Nanobody design against a riboflavin kinase

The target was riboflavin kinase from Candidatus Magasanikbacteria, possibly a single domain of the protein. Enzymes of this family phosphorylate riboflavin to make FMN.

Target sequence: MLGGKIIRGDGIGRTLGFPTANIDISPDKVHFDAGVYAARATLFGNVYKAALVIMKQPLKVEAHLLDYSGDDIYGQEIHFEPVQRVSTLERYDTMEELKRKIEKDILLVRVVFKDHIENADRDDHPM

Starting nanobody sequence: QVQLQESGGGLVQAGGSLRLSCAAAGRLSGISAMGWFRQAPGKEREFVGTMSLKLGSTYYADSVKGRFIISRDNAKNTVYLQMNSLKPEDTAVYYCAALDLYGFSFGFFPYWGQGTQVTVSS

Predicted starting complex, target first:
């Protein structure tokens, strides 16, 4: 589990349709390899599905909260439970390639949570 | 290190045009694209558009599509932003950026110019 205060980033995720929270966290508190993770995010006591991105050397941690439509969250504390690493970080030549990679990674994150939900949802049938 | 210098800002009437230039000096190793951002007073810096250094393809924010055109002069290592059909809401400080398109962000080495003011009067 990792977390910290939400700070402002460069804004590119928002421009591409994927707003991101940038996380102020010390390197010694990040015990996960670089990559894109499906994660559970806790914010205001609520749990959200997230695409969590960990970059190393230097450290950069950011997340996109799936299906979050609430208010501005800068300065708030957020915590993540990574569930599964779904992808590696790659460099791209064009913005369209970067956007397609982000779209693919978000779909991979949704698959992780759909598989967890489908296993639990066998009991979610209305009785 | 990459050093970026914007020029060409100024005051222009609504409906007018303006061309910004960004001269890049230094090493572009690890840089995928050059682009433009802008920041109006009291607002966050927002993306305007980019051009791939390798492929020359462009990508624009919806708010400027069809009005703004990014081009470059490879011999002079310079990227341009042609701004047409300008509106008062285009008023902002415009920043040139050298970008590393990596992960969900501009990677580890976004380089920013100092900015040039564009003011569009009614």
């Amino acid at each position: 589990m990792l977390g910290g205060k939400i700070i402002r980033g460069d804004g590119i995720g928002r421009t591409l349709g994927f707003p991101t929270a940038n996380i102020d966290i010390s390197p010694d508190k990040v015990h996960f390899d670089a990559g894109v993770y499906a994660a559970r995010a806790t914010l205001f006591g609520n749990v959200y599905k997230a695409a969590l991105v960990i970059m190393k050397q230097p450290l950069k941690v950011e997340a996109h909260l799936l299906d979050y439509s609430g208010d501005d969250i800068y300065g708030q504390e957020i915590h993540f439970e990574p569930v599964q690493r779904v992808s590696t970080l790659e460099r791209y030549d064009t913005m369209e390639e970067l956007k397609r990679k982000i779209e693919k990674d978000i779909l991979l994150v949704r698959v992780v949570f759909k598989d967890h939900i489908e296993n639990a949802d066998r009991d979610d049938h209305p009785m | 290190q990459v050093q970026l210098q914007e020029s060409g800002g100024g005051l222009v009437q609504a409906g007018g045009s303006l061309r910004l230039s960004c001269a890049a000096a230094g090493r572009l190793s690890g840089i995928s694209a050059m682009g433009w951002f802008r920041q109006a007073p009291g607002k966050e810096r927002e993306f305007v558009g980019t051009m791939s250094l390798k492929l020359g393809s462009t990508y624009y924010a919806d708010s400027v599509k069809g009005r703004f055109i990014i081009s470059r002069d490879n011999a002079k290592n310079t990227v341009y932003l042609q701004m047409n059909s300008l509106k008062p809401e285009d008023t902002a400080v415009y920043y040139c950026a050298a970008l590393d398109l990596y992960g969900f962000s501009f990677g580890f080495f976004p380089y920013w110019g100092q900015g040039t003011q564009v003011t569009v009067s009614s």

The site comprised a hydrophobic patch (target Ile12, Leu16, Met95, Leu98), a loop from Leu89 to Thr94, and a recess lined by Ala51, Val53, Ile102 and Ile106, with Glu62 nearby. All structures were predicted, and every binding outcome was computed from them, not measured. Numbering runs sequentially along each chain rather than following an antibody scheme. Mutations were always in the binder, and the residues named as their contacts belong to the target.

Trial 1 made S32D, L55R, Y59F and D100Q in the starting design, the first baseline. Ser32 had hydrogen-bonded to the Tyr92 backbone, Leu55 had touched Thr94, Tyr59 had covered Leu16, Met95 and Glu96, and Asp100 had paired with Arg91. Predicted affinity rose, and all four were kept. Asp32 took over the Arg91 salt bridge, Gln100 still leaned on Arg91, Arg55 paired with Asp93, and Phe59 retained the tyrosine's contacts. Better charge matching along the target loop may have helped.

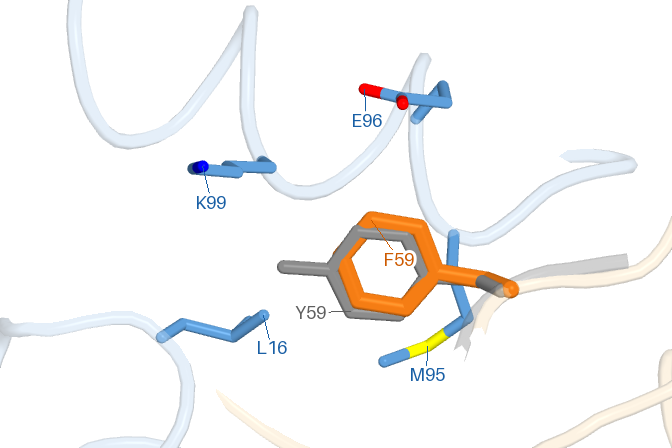
Y59F near target Leu16, Met95, Glu96 and Lys99, with the old side chain gray, the new one orange and target residues blue. Each close-up shows one of several predicted models, with close polar atoms joined by dashes; only those that persist from model to model count as bonds in the text.

Trial 2 tried S52Y and F59M in CDR2, where Ser52 bonded to the Asp93 backbone and touched Thr94, and Phe59 lay on the hydrophobic patch. Predicted affinity fell sharply, and no reliable complex emerged. Tyrosine may have been too large for a position so near the target backbone.

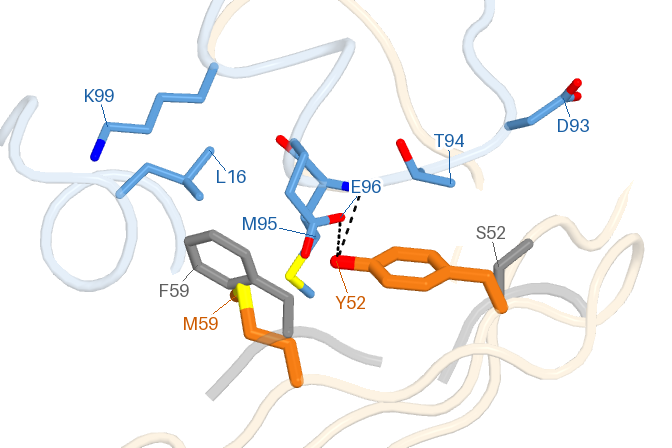
S52Y and F59M with target Leu16, Asp93, Thr94 and Met95.

Trial 3 combined G30Q, F59V and S105Y. Gly30 had grazed Arg91, Phe59 had covered the patch, and Ser105 had hydrogen-bonded to Asp10, Lys60 and Glu62. There was a large fall in predicted affinity. Gln30 gained a backbone bond to Arg91, but Val59 and Tyr105 scarcely reached the target. Losing both ring packing and the serine's bonds probably outweighed that gain.

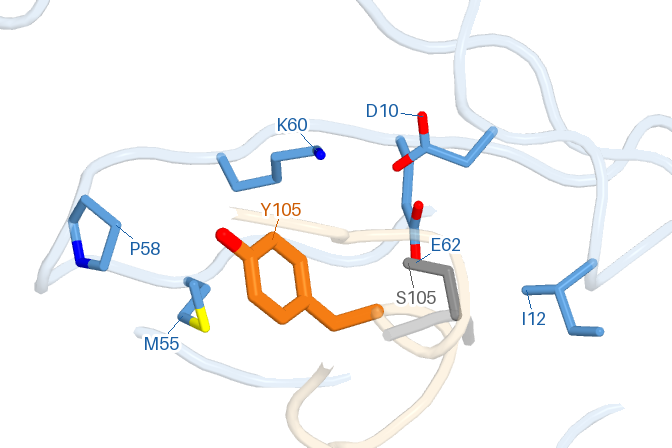
S105Y among target Asp10, Lys60 and Glu62.

Trial 4 introduced Y102R and F106P in CDR3. Tyr102 had contacted Met55 and Leu89 through Arg91, while Phe106 had touched Asp10, Ile12 and Met95. Predicted affinity rose, and this became the baseline. Arg102 touched only Arg91, but Pro106 settled against Ile12, Leu16, Met95 and Leu98. The compact proline may have suited the patch and stiffened the loop, though neither mutation was tested alone.

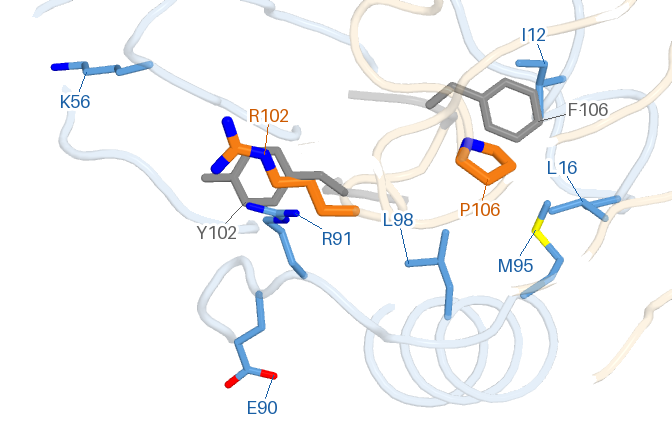
Y102R and F106P with target Ile12, Leu16, Arg91, Met95 and Leu98.

Trial 5 made G30Q, F104S and F109E. Gly30 had a backbone bond to Arg91, Phe104 filled the recess, and Phe109 rested on Pro58 and Lys60. Predicted affinity fell steeply. Gln30 kept its bond, but Ser104 only brushed Val53 and Ile102, and Glu109 hardly met Lys60. Emptying a hydrophobic cavity was the likeliest cost.

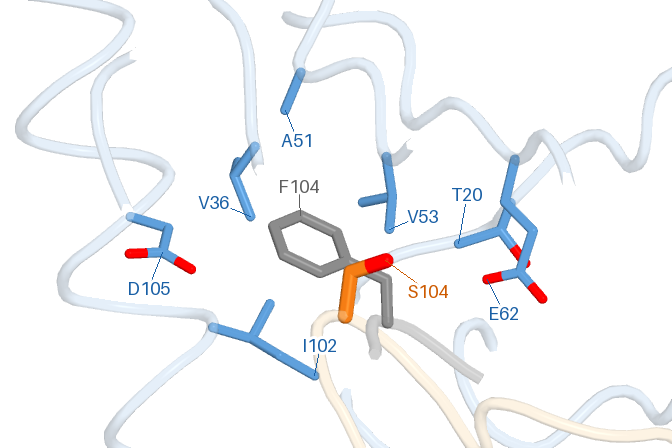
F104S with target Ala51, Val53, Glu62 and Ile102.

Trial 6 tested G30L, R55Y, F59L and F109W. Gly30, Phe59 and Phe109 sat as before, and Arg55 paired with both Asp93 and Glu97. The mutations lowered predicted affinity. Leu30 kept the backbone bond and Leu59 stayed on the patch, but Tyr55 had no salt bridges and Trp109 no steady contact, either of which could explain the fall.

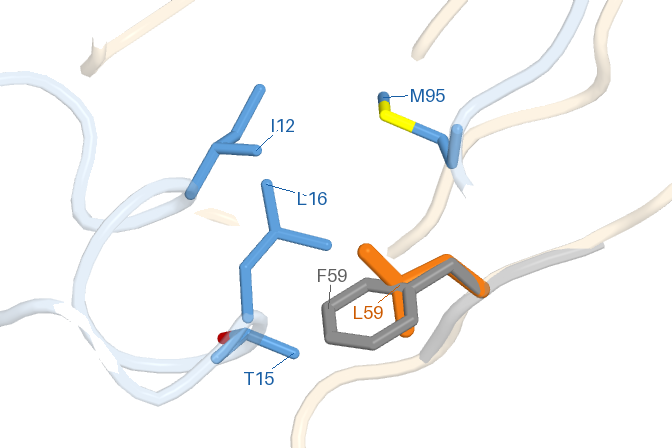
F59L near target Thr15, Leu16 and Met95, with the old binder overlaid on the new pose.

Trial 7 brought R55F, R102W and G107E. Arg55 held its two salt bridges, Arg102 touched Arg91, and Gly107 skimmed Asp10, Ile12 and Lys60. Predicted affinity fell far below the baseline. Trp102 added contact with Met55, but Phe55 merely packed against Asp93, and Glu107 only grazed Lys60. Removing two positive charges and adding a negative one probably suited these acidic surroundings poorly.

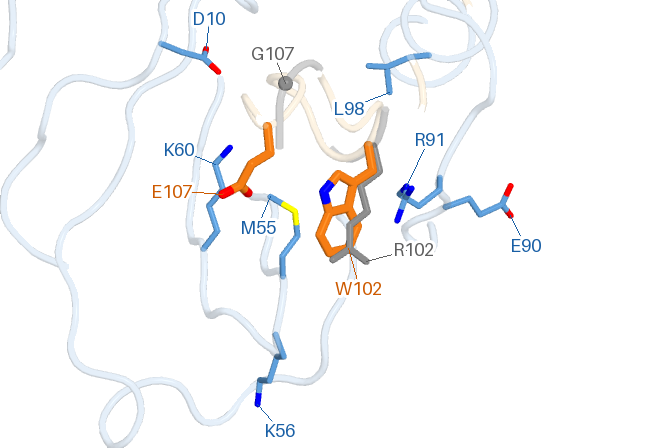
R102W and G107E with target Asp10, Met55, Lys60 and Arg91.

Trial 8 combined I31V, L99V, R102S and F104I. Ile31 had brushed Arg91, Leu99 had no steady contact, Arg102 lay against Arg91, and Phe104 occupied the recess. The fall in predicted affinity was large. The valines changed little at the interface, and Ser102 bonded to the Glu90 backbone. Ile104 kept Ala51 and Val53 but missed Ile102 and Ile106, suggesting that hydrophobicity without reach was insufficient.

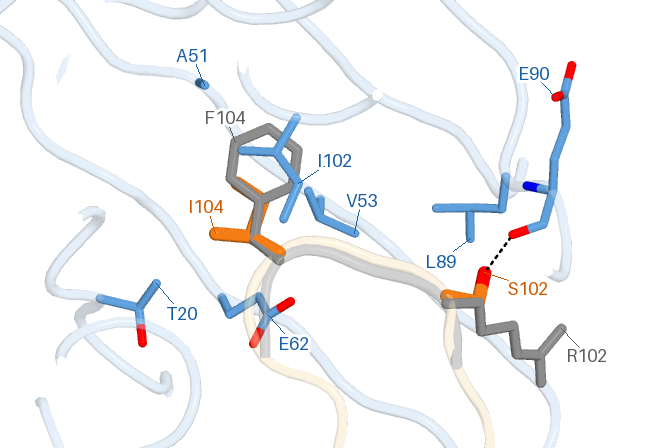
F104I and R102S with target Ala51, Val53, Glu90 and Ile102.

Trial 9 made G30R, F59Y, L101F and P106L. Gly30 bonded to Arg91, Phe59 and Pro106 shared the patch, and Leu101 paired backbones with Tyr92 while touching Thr94 and Met95. Predicted affinity fell heavily. Tyr59 kept most contacts and Phe101 added some, but Leu106 lost Leu16 and Leu98, and Arg30 lost the backbone bond. Poorer packing on the patch, or positive charge near Arg91, may have been responsible.

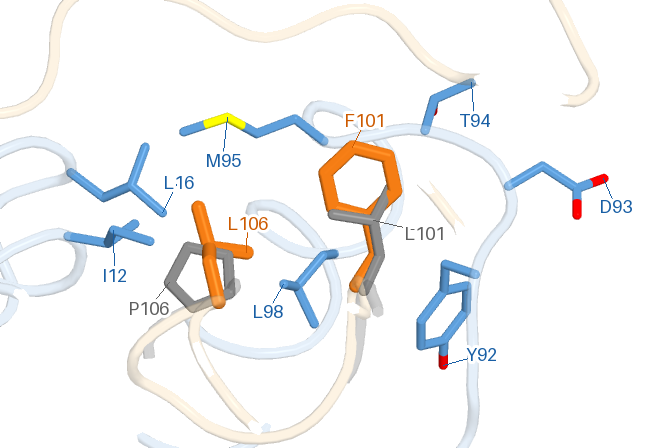
L101F and P106L with target Ile12, Tyr92, Met95 and Leu98.

Trial 10 tried R102L, S105F and F108I. Arg102 had touched Arg91, Ser105 had bonded to Thr20 and Glu62, and Phe108 had lain across Met55, Pro58 and Lys60. Again predicted affinity fell markedly. Leu102 added Met55, Phe105 replaced hydrogen bonds with packing, and Ile108 lost all of the ring's contacts. A nonpolar ring was probably a poor partner for the Glu62 carboxylate.

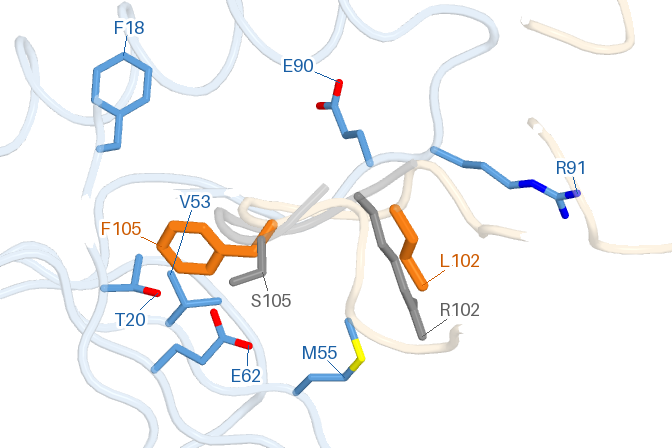
S105F and R102L with target Thr20, Met55, Glu62 and Arg91.

Trial 11 paired F59A with L101P, replacing the ring on the patch and the leucine bonded to the Tyr92 backbone. Predicted affinity fell drastically, with no dependable binding pose. Alanine offers little packing surface, and proline lacks an amide hydrogen and restricts the backbone, so either could have disrupted the interface.

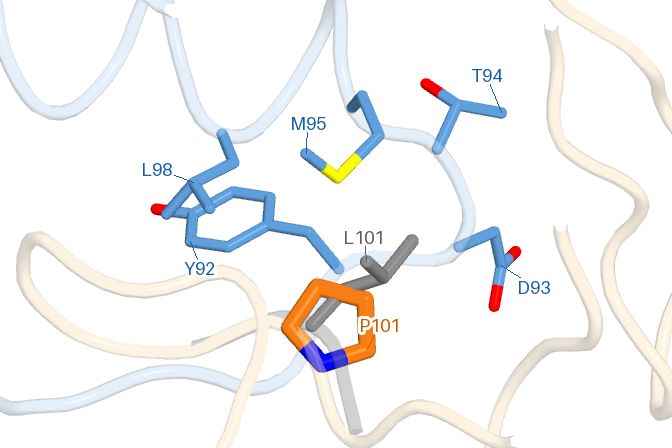
L101P beside target Tyr92, Thr94 and Met95.

Trial 12 made S29D, M34I and P110A. Ser29 and Met34 had no steady target contact, and Pro110 only skimmed Asp10. Predicted affinity rose, and all three entered the baseline. None of the new residues contacted the target steadily. Elsewhere, binder Arg45 and Gly107 gained backbone bonds to Arg14 and Asp10, while some CDR3 packing was lost. The contacts did not clearly explain the rise, which may have reflected a change in loop shape.

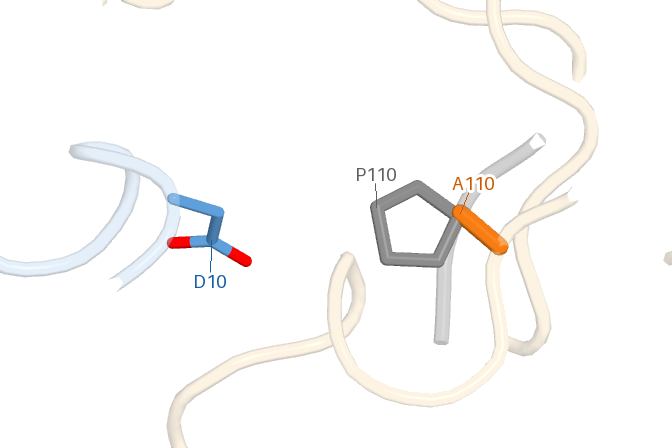
P110A near target Asp10.

Trial 13 combined G30Q, S52Y and F104V, at positions that had contacted Arg91, the Asp93 backbone and the recess, respectively. A steep fall in predicted affinity followed, and the complex could not be modelled confidently. Crowding at binder position 52 and an underfilled recess were both plausible causes.

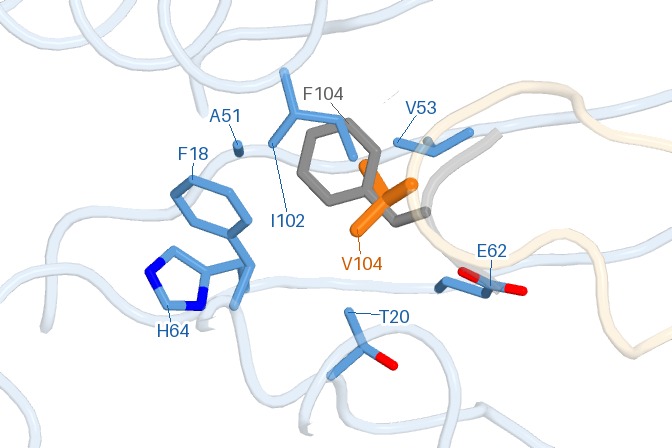
F104V with target Ala51, Val53, His64 and Ile102.

Trial 14 tested F59T and S105Y. Phe59 had touched Leu16, Met95, Glu96 and Lys99, and Ser105 had bonded to Glu62 through backbone and side chain. Predicted affinity fell substantially. Thr59 kept only Met95 and Glu96, Tyr105 lost both bonds, and binder Glu44 lost its salt bridge to Arg8. As in trial 3, reduced packing and lost hydrogen bonds probably both mattered.

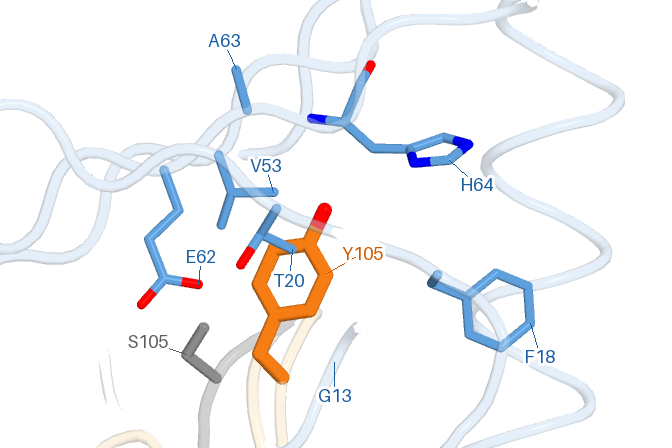
S105Y with target Thr20, Val53 and Glu62.

Trial 15 introduced F104Y, P106G and F108Y. Phe104 sat in the recess, Pro106 on Ile12 and Leu98, and Phe108 on Leu59 and Lys60. Predicted affinity showed a large fall. Tyr104 stayed in place and bonded to Asp105, but Gly106 barely met the patch and Tyr108 shifted to Pro58. Losing proline's packing and rigidity may have hurt, as may burying a hydroxyl.

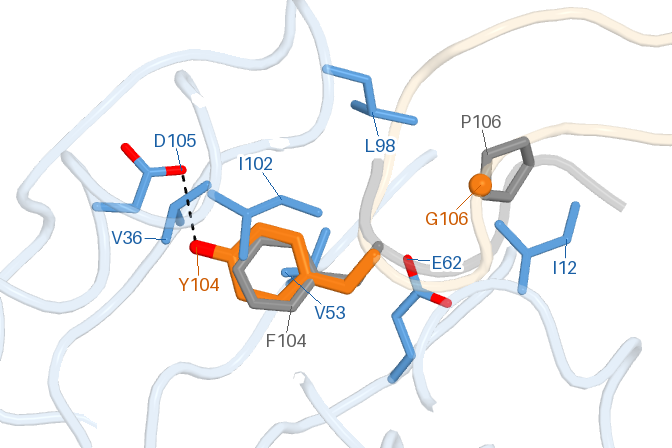
F104Y and P106G with target Ile12, Val53, Leu98 and Asp105.

Trial 16 made S52Y and P106F, where the serine bonded to the Asp93 backbone and the proline touched Ile12 and Leu98. Predicted affinity fell severely, leaving no credible pose. Earlier designs had docked with Phe106, whereas none with Tyr52 did, pointing to the tyrosine as the likelier cause.

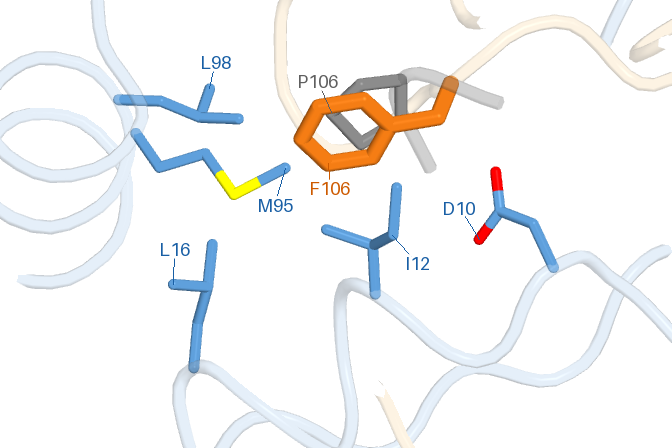
P106F with target Ile12, Leu16, Met95 and Leu98.

Trial 17 combined I31Y, R55E, S105T and G107K. Ile31 had grazed Arg91, Arg55 had paired with Asp93 and Glu97, Ser105 had bonded to Glu62, and the Gly107 backbone to Asp10. Predicted affinity fell. Tyr31 remained peripheral, Thr105 preserved the serine's bonds, and Lys107 traded the Asp10 bond for a Glu62 salt bridge. Glu55, however, faced two like charges, a probable penalty.

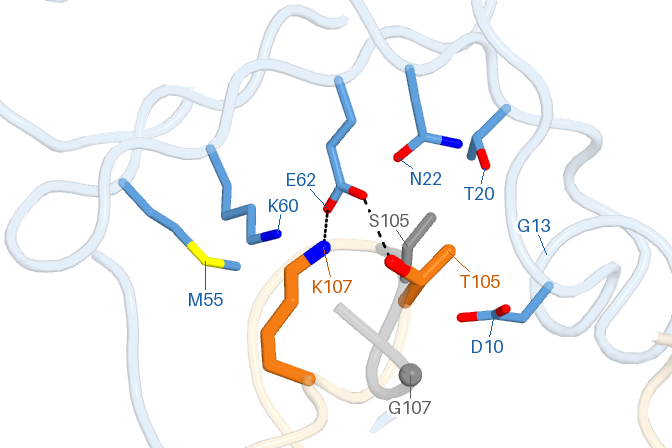
S105T and G107K with target Asp10, Thr20, Lys60 and Glu62.

The best design came from trial 12 and carried S29D, S32D, M34I, L55R, Y59F, D100Q, Y102R, F106P and P110A. Its predicted affinity was far above that of the start, and its interface was modelled with confidence.

Final nanobody sequence: QVQLQESGGGLVQAGGSLRLSCAAAGRLDGIDAIGWFRQAPGKEREFVGTMSLKRGSTFYADSVKGRFIISRDNAKNTVYLQMNSLKPEDTAVYYCAALQLRGFSPGFFAYWGQGTQVTVSS

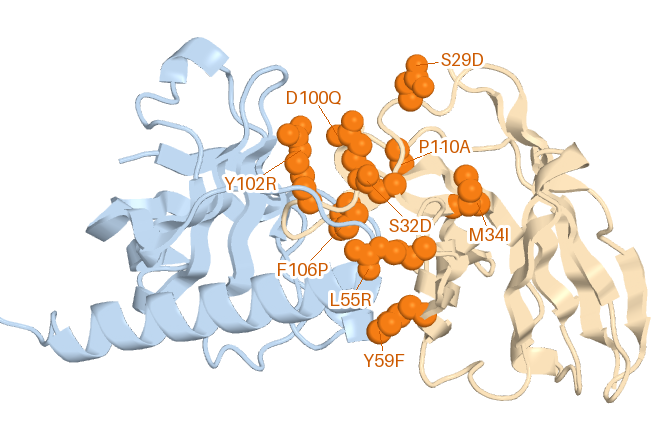
The final complex, with the target pale blue, the binder pale orange and side chains that differ from the start as orange spheres.

Because mutations always came in groups, the preferences at single positions remained inferences. In CDR3, the predictions favored Leu101 against the target's Tyr92 backbone, Phe104 filling the recess, a small hydroxyl side chain at 105 for target Glu62, and Pro106 on the hydrophobic patch. Binder Arg102, Phe108 and Phe109 flanked this core, and no design replacing them improved on its baseline. In the other loops, the predictions favored Asp32 opposite target Arg91, a small Ser52 beside the target backbone, Arg55 between target Asp93 and Glu97, and Phe59 over target Leu16 and Met95. Binder framework residues Phe37, Glu44 and Phe47 added contacts but were never varied. The predictions argued against bulky rings at binder positions 52 and 105, smaller side chains at 59 and 104, proline at 101, and giving up the positive charge at 55.